Shaping a nanobody against a SAF domain protein

A tyrosine on a target loop, with three nanobody side chains gathered against it, was the landmark of this site. The target was a SAF domain protein from Alteromonadales, possibly just one domain of it. Every structure and outcome here was predicted by computer, and none was tested experimentally.

The target sequence was: MSEIILINNEDNVLICCSPLKKGQEISIDSVKYKLESDLDIGHKIARKALSKGDKVIKYGVSIGSMLSDTEIGQHVHLHNMKSDYISSHTRQSKVGEA

The starting nanobody was: QVQLQESGGGLVQAGGSLRLSCKASGITISTYFMTWYRQAPGKERELVALIKPDGRINTVDSVKGRFTISRDNVQNTVYLEMNNLKPEDTAVYYCNALLVSEGVSYWGQGTQVTVSS

This is the structural model for those sequences.
Amino acid sequence: MSEIILINNEDNVLICCSPLKKGQEISIDSVKYKLESDLDIGHKIARKALSKGDKVIKYGVSIGSMLSDTEIGQHVHLHNMKSDYISSHTRQSKVGEA
Amino acid sequence: QVQLQESGGGLVQAGGSLRLSCKASGITISTYFMTWYRQAPGKERELVALIKPDGRINTVDSVKGRFTISRDNVQNTVYLEMNNLKPEDTAVYYCNALLVSEGVSYWGQGTQVTVSS
Repeated sequence: MSEIILINNEDNVLICCSPLKKGQEISIDSVKYKLESDLDIGHKIARKALSKGDKVIKYGVSIGSMLSDTEIGQHVHLHNMKSDYISSHTRQSKVGEA
Repeated sequence: QVQLQESGGGLVQAGGSLRLSCKASGITISTYFMTWYRQAPGKERELVALIKPDGRINTVDSVKGRFTISRDNVQNTVYLEMNNLKPEDTAVYYCNALLVSEGVSYWGQGTQVTVSS
């Protein structure tokens, strides 16, 4: 419970505030779930089932979109989401791609 | 009225040190998760370090051994002592107070830290 936090009530992800281990039991909205991987502090966990194309809401704003379906309690990161942040360097480089 | 006011940021050369402060009013920080976040241009805001109500501390690996979070419950202030600063530490640093039982959080306006090479 105190090992994961909800930063904004509108968020569909929770943030790890302690290192968590694969197989560790966590509580999300009073329901128990078992972690499928080790997660470091600062990483995101799905607060609800998310579908491909769903926006990832953190701090009350969209930070990206899901690339695949994800269940409650699963890790949300670059393996299953894309970021909507574009660095000035990256944005300039993408202009040349078709 | 809840306010978190960060201070202590500035321009510093690589290898230097800064101490950030977050002075709170309208809440008692000892009952909150107090967290430092940072946001570099073009990047998402990232957790740096936190201190829990029970006093336990967690720090991200990228700054572990260089940054230390602490609090003074009498002064109602949270600190981030930053040593051996690197250009990649350049960011706006934000203080956050979260009351987990109520799902309520507050943000400061941030303080700029710029580390020159």

With each chain numbered sequentially, not by an antibody scheme, that landmark was target Tyr59, held by binder framework residues Tyr37, Arg45 and Trp107. The binder's three variable loops, CDR1 to CDR3, met a largely nonpolar surface including target Ile5, Cys17 and Ile41.

The first variant changed lysine 52 to tyrosine and threonine 59 to asparagine, both in CDR2, and predicted binding dropped. Binder Lys52 had hydrogen-bonded to target Ser18, while Thr59 only grazed target Ile41. A rigid ring may have been unable to reproduce that bond, but no reliable pose emerged to show it.

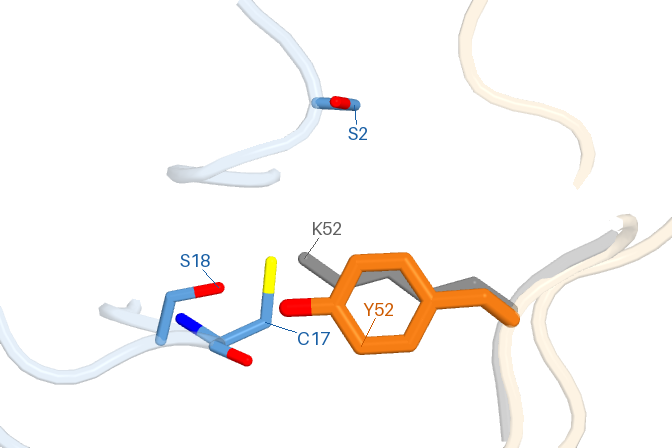
Lysine 52 to tyrosine is overlaid on the earlier pose, with the old side chain gray, the new one orange, and target Ser2, Cys17 and Ser18 blue. In every panel, a dashed line is a polar contact in that particular model; the text counts only contacts that most of the models share.

Changing phenylalanine 33 to tyrosine and leucine 50 to tryptophan weakened the predicted interaction. In CDR1, Phe33 had rested on target Ser2, Ile5 and Cys17, while Leu50 in CDR2 met target Cys17 and Ile41. Enlarging both perhaps crowded their shared patch, although the new arrangement was uncertain.

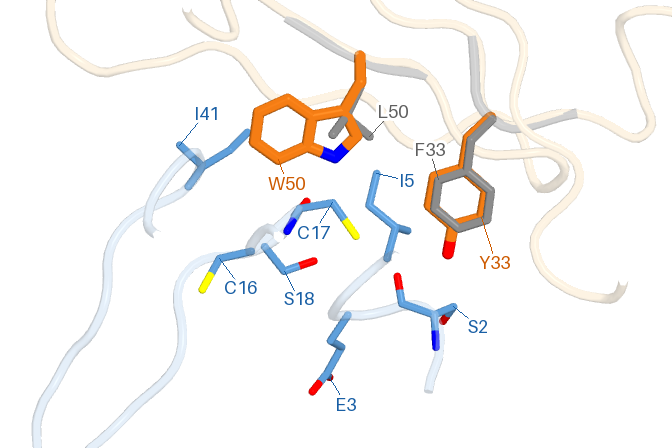
Phenylalanine 33 to tyrosine and leucine 50 to tryptophan are overlaid on the earlier pose near target Ile5, Cys17 and Ile41.

The variant with phenylalanine 33 to asparagine and threonine 59 to tryptophan was predicted to associate less readily than the start. It could not be placed with confidence, but a small amide seemed a poor replacement for a ring against target Ile5 and Cys17.

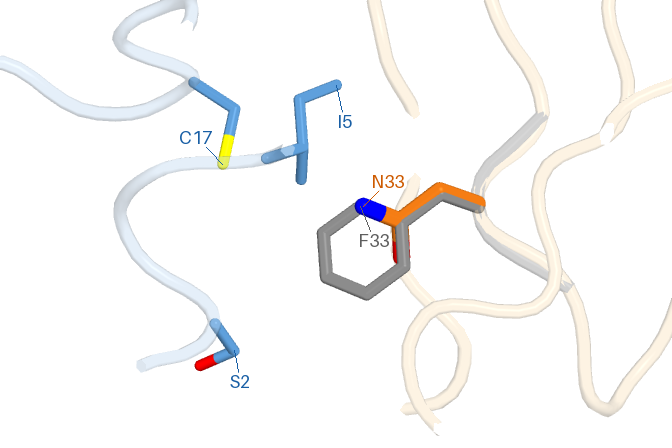
Phenylalanine 33 to asparagine is superimposed on the earlier pose beside target Ser2, Ile5 and Cys17.

Substituting phenylalanine 33 to serine and valine 100 to isoleucine destabilized the modelled complex. Val100 in CDR3 had only brushed target Ile5. An extra carbon there probably could not repay the loss of an entire ring, though the new contacts were unresolved.

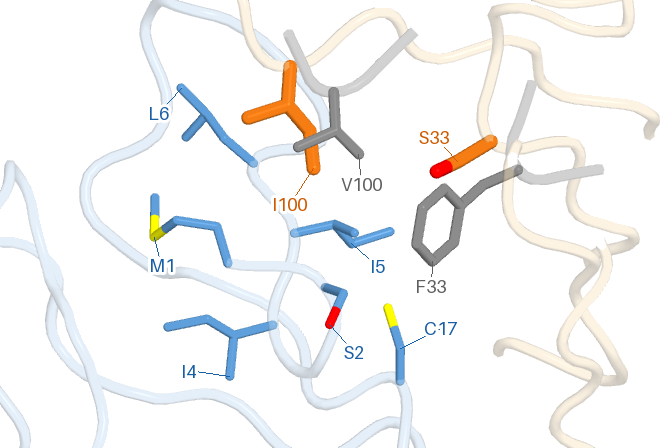
Phenylalanine 33 to serine and valine 100 to isoleucine appear with target Ser2, Ile5 and Cys17.

With leucine 50 to isoleucine and threonine 59 to serine, the complex was expected to form far more readily. Binder Ile50 kept the contact with target Cys17 but lost the one with Ile41, which binder Ser59 skimmed just as threonine had. These contacts did not explain so large a gain. Both substitutions were carried forward in the best design so far.

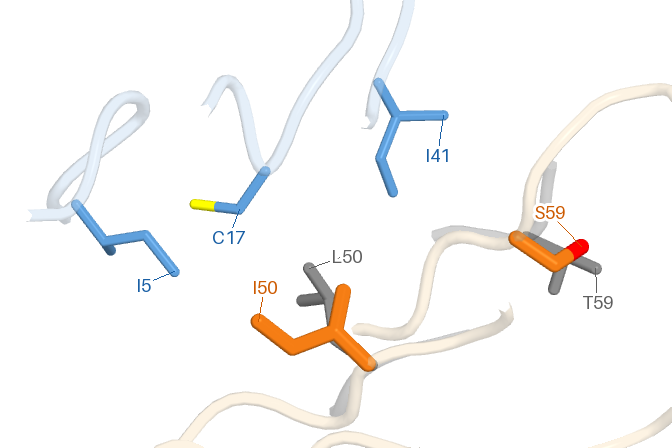
Leucine 50 to isoleucine and threonine 59 to serine appear with target Ile5, Cys17 and Ile41.

Next came asparagine 58 to isoleucine and leucine 98 to lysine, and predicted binding fell sharply. In CDR2, Asn58 had hydrogen-bonded to the backbone of target Cys17 and leaned on Ile41. In CDR3, Leu98 had covered target Ile5. No dependable pose remained, plausibly because one change removed a polar partner and the other put charge against hydrocarbon.

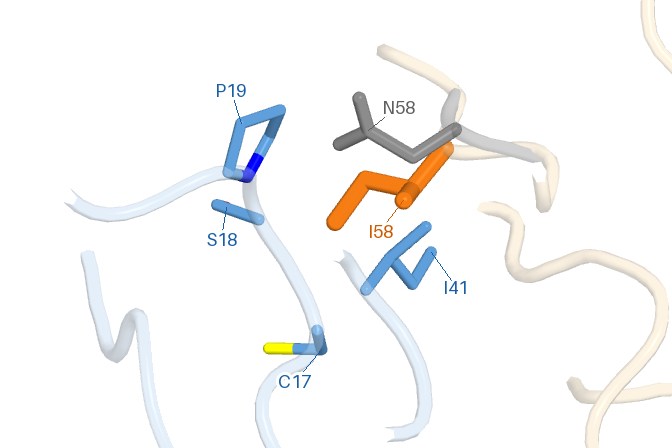
Asparagine 58 to isoleucine is overlaid on the earlier pose near target Cys17, Ser18 and Ile41.

Changing phenylalanine 33 to tyrosine and aspartate 54 to asparagine strengthened the predicted interaction. Binder Tyr33 kept the ring on target Ile5, reached Met1 and hydrogen-bonded to the backbone of Ser2. In CDR2, Asn54 settled against target Met1, which aspartate had scarcely reached, and binder Pro53 joined it. Tyrosine seemed suited to a spot offering both nonpolar side chains and exposed backbone, so its earlier setback may have reflected the accompanying tryptophan. Both substitutions were kept.

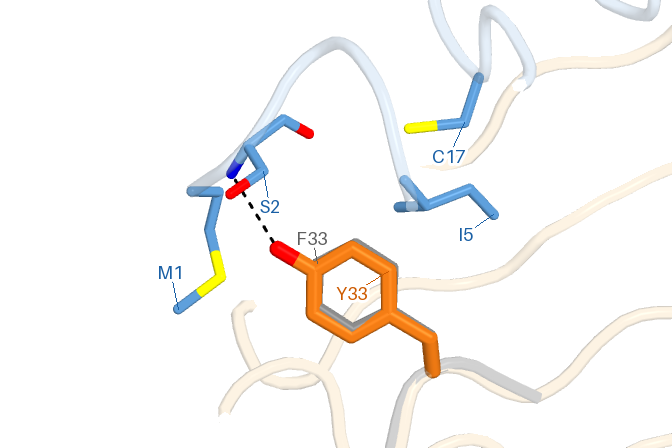
Phenylalanine 33 to tyrosine is shown among target Met1, Ser2, Ile5 and Cys17.

The variant carrying tyrosine 33 to isoleucine and asparagine 54 to tyrosine was predicted to associate far less readily than the best design so far. Its placement was uncertain. Isoleucine had no hydroxyl for the backbone of target Ser2, and both changes may have disturbed the packing around target Met1.

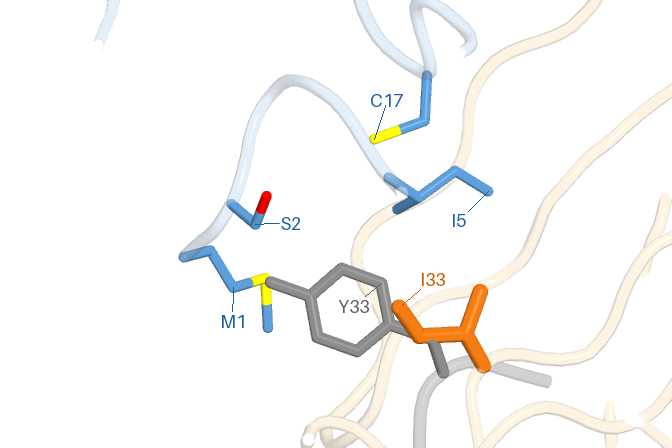
Tyrosine 33 to isoleucine appears beside target Met1, Ser2 and Ile5.

Pairing asparagine 54 to tyrosine with glycine 103 to phenylalanine greatly destabilized the modelled complex. Binder Asn54 had lain against target Met1, and Gly103 in CDR3 had lightly touched target Ile7, Asn8 and Asn9. Either ring might have been too bulky, but there was no trustworthy structure to settle it.

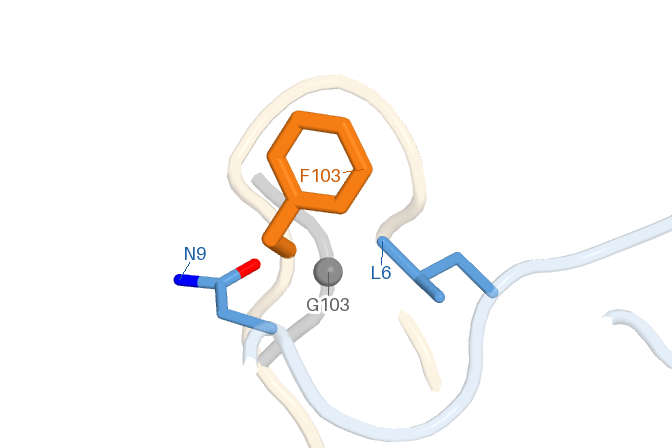
Glycine 103 to phenylalanine is shown with target Leu6 and Asn9.

With tyrosine 33 to phenylalanine and glutamate 102 to leucine, the complex was expected to form less readily. Binder Phe33 met target Met1, Ile5 and Cys17 but lacked the bond to Ser2. In CDR3, the backbone of Glu102 had bonded to target Asn9, whereas Leu102 found no lasting contact. Either lost hydrogen bond could have mattered.

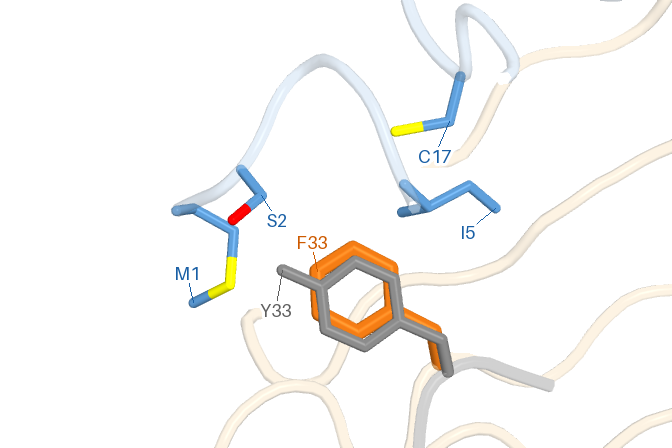
Tyrosine 33 to phenylalanine appears among target Met1, Ser2, Ile5 and Cys17.

Another variant combined tyrosine 33 to leucine with serine 59 to threonine, and predicted binding dropped steeply, leaving no clear pose. Binder Ser59 had hardly engaged target Ile41, so the likelier cause was removing the ring and hydroxyl that held target Met1, Ser2 and Ile5.

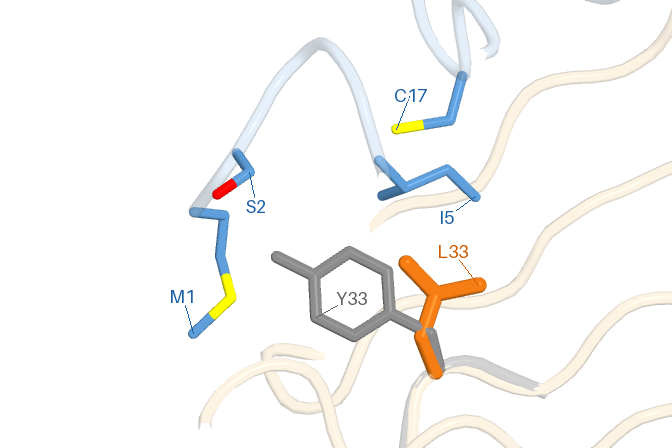
Tyrosine 33 to leucine is superimposed on the earlier pose near target Met1, Ser2 and Ile5.

Changing tyrosine 33 to leucine together with proline 53 to serine greatly weakened the predicted interaction. Both original residues had pressed on target Met1. The new contacts were unclear, but losing proline may have loosened CDR2 just as the aromatic contact disappeared.

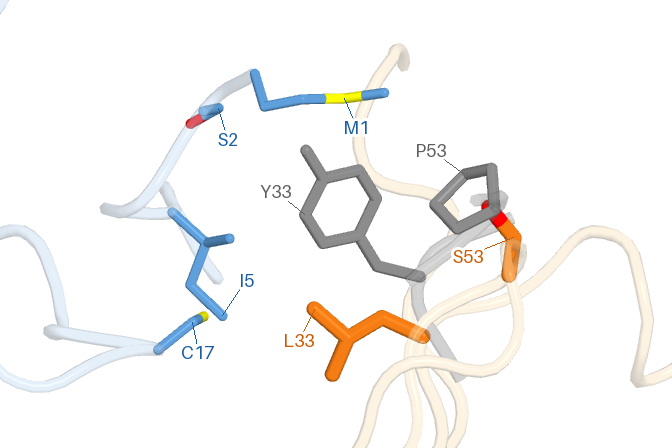
Tyrosine 33 to leucine and proline 53 to serine appear with target Met1, Ser2 and Ile5.

The variant with isoleucine 50 to leucine and leucine 98 to proline was predicted to associate far less readily, and could not be reliably positioned. Binder Ile50 had sat on target Cys17, and Leu98 on target Ile5 and Ile7. Proline may have distorted the base of CDR3, while leucine reversed part of an earlier favorable pair.

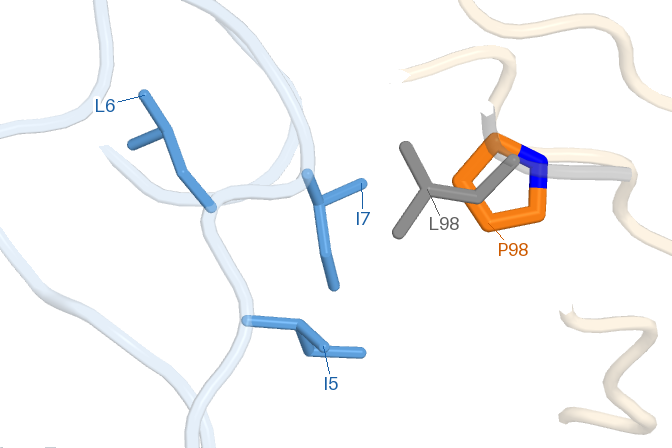
Leucine 98 to proline is overlaid on the earlier pose beside target Ile5, Leu6 and Ile7.

Substituting glutamate 102 to arginine and glycine 103 to valine stabilized the modelled complex. Binder Arg102 gave up the backbone bond to target Asn9 and had no consistent partner. Binder Val103, however, nestled against target Leu6, Asn8 and Asn9, where glycine had offered little. That added packing plausibly outweighed the lost bond, although the two changes were not separated. Both entered the best design so far.

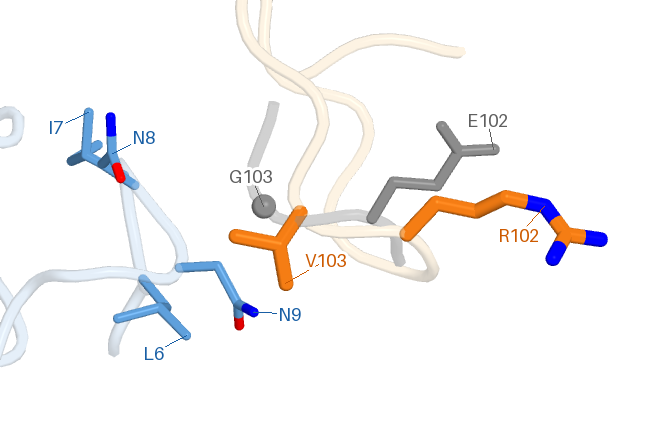
Glycine 103 to valine and glutamate 102 to arginine appear along target Leu6, Ile7, Asn8 and Asn9.

Then came tyrosine 33 to arginine and valine 100 to tyrosine, and predicted binding fell a long way. Binder Tyr33 had covered target Met1 and Ile5, while Val100 grazed target Ser2 and Ile5. Charge on that nonpolar patch, or bulk beside it, may have been responsible, but the geometry was uncertain.

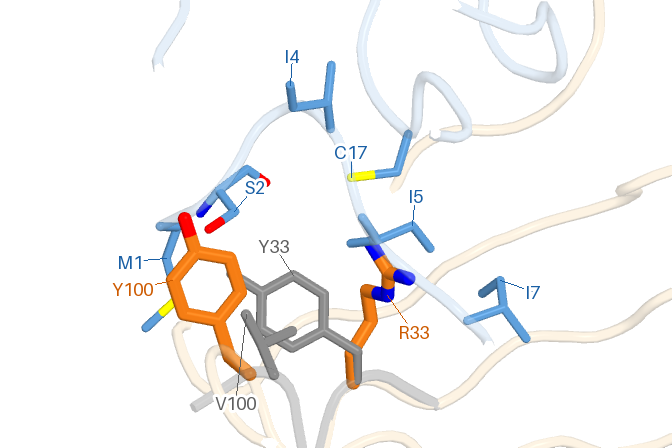
Tyrosine 33 to arginine and valine 100 to tyrosine are overlaid on the earlier pose near target Met1, Ser2 and Ile5.

Changing tyrosine 33 to serine and asparagine 54 to leucine severely weakened the predicted interaction. Both positions had contacted target Met1, and no convincing pose survived. Serine retained a hydroxyl but was probably too short to reach the backbone of target Ser2 or cover Ile5.

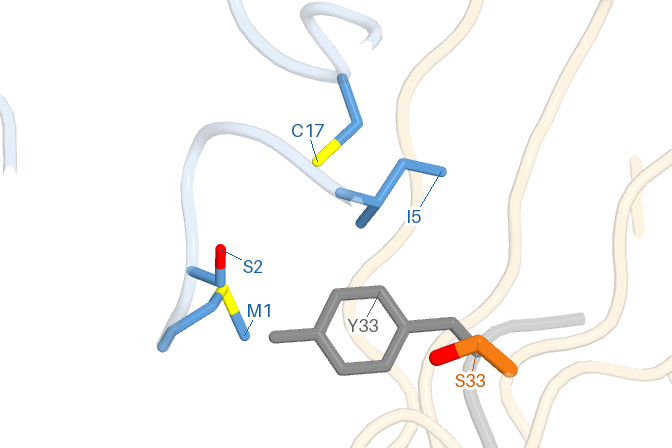
Tyrosine 33 to serine is shown with target Met1, Ser2 and Ile5.

The variant with lysine 52 to arginine and valine 103 to proline was predicted to associate less readily. Binder Arg52 kept the bond to target Ser18 but traded contacts with Met1 and the Ser2 backbone for packing and a backbone bond at target Cys17. Binder Asn58 lost its own bond there and merely rested against that cysteine. Since binder Pro103 touched the same residues as valine, the CDR2 rearrangement seemed the likelier cost.

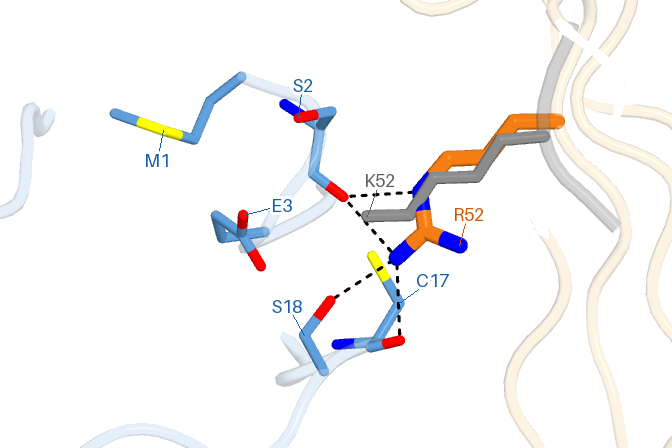
Lysine 52 to arginine appears among target Met1, Ser2, Cys17 and Ser18.

With asparagine 54 to aspartate and serine 59 to threonine, the complex was expected to form about as readily as before. Binder Asp54 still met target Met1, and Thr59 brushed target Ile41. Binder Asn58 added packing on target Cys17 and a bond to Ser18, without evident benefit. These reversions were not kept, but they suggested that binder Ile50 and Tyr33 had driven the earlier paired gains.

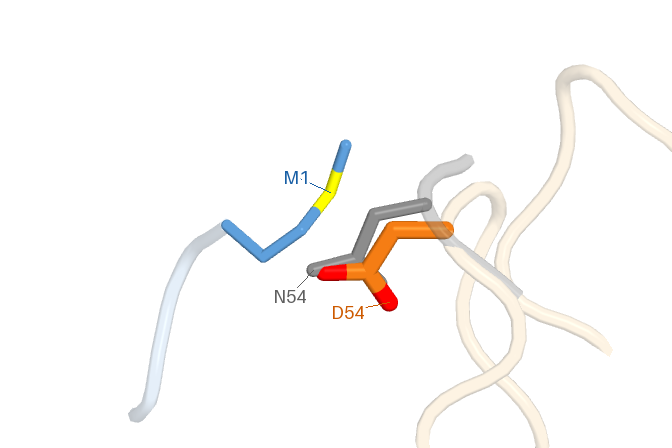
Asparagine 54 to aspartate is shown beside target Met1.

The best design overall carried phenylalanine 33 to tyrosine, leucine 50 to isoleucine, aspartate 54 to asparagine, threonine 59 to serine, glutamate 102 to arginine and glycine 103 to valine. It had a confidently modelled interface and was predicted to bind far better than the start.

Its sequence was: QVQLQESGGGLVQAGGSLRLSCKASGITISTYYMTWYRQAPGKERELVAIIKPNGRINSVDSVKGRFTISRDNVQNTVYLEMNNLKPEDTAVYYCNALLVSRVVSYWGQGTQVTVSS

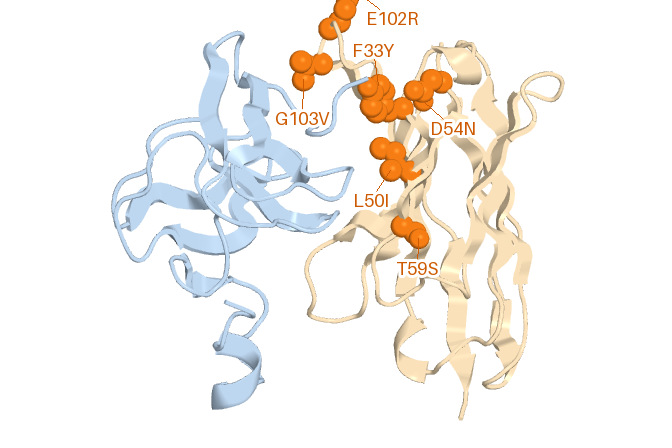
The whole final complex shows the target in pale blue and the binder in pale orange, with side chains that differ from the start as orange spheres.

So what did this target want? The predictions favored tyrosine at binder position 33, with its ring on target Met1 and Ile5 and its hydroxyl at the Ser2 backbone. In CDR2 they favored isoleucine at 50 against target Cys17, lysine at 52 bridging target Ser2 and Ser18, proline at 53 against target Met1, and asparagine at 58 for the target Cys17 backbone. In CDR3 they favored moderate nonpolar side chains, with leucine at 98 on target Ile5 and Ile7, and valine at 103, accompanied by Arg102, on target Leu6, Asn8 and Asn9.

The framework, which was never varied, held target Tyr59 and Ile41 and supplied a salt bridge from binder Glu44 to target Lys58. Binder positions 54 and 59 tolerated swaps between similar small polar residues. Although substitutions always came in pairs, the predictions consistently disfavored variants that removed the binder's ring at 33, put charge or proline at 98, or introduced large aromatic side chains into CDR2.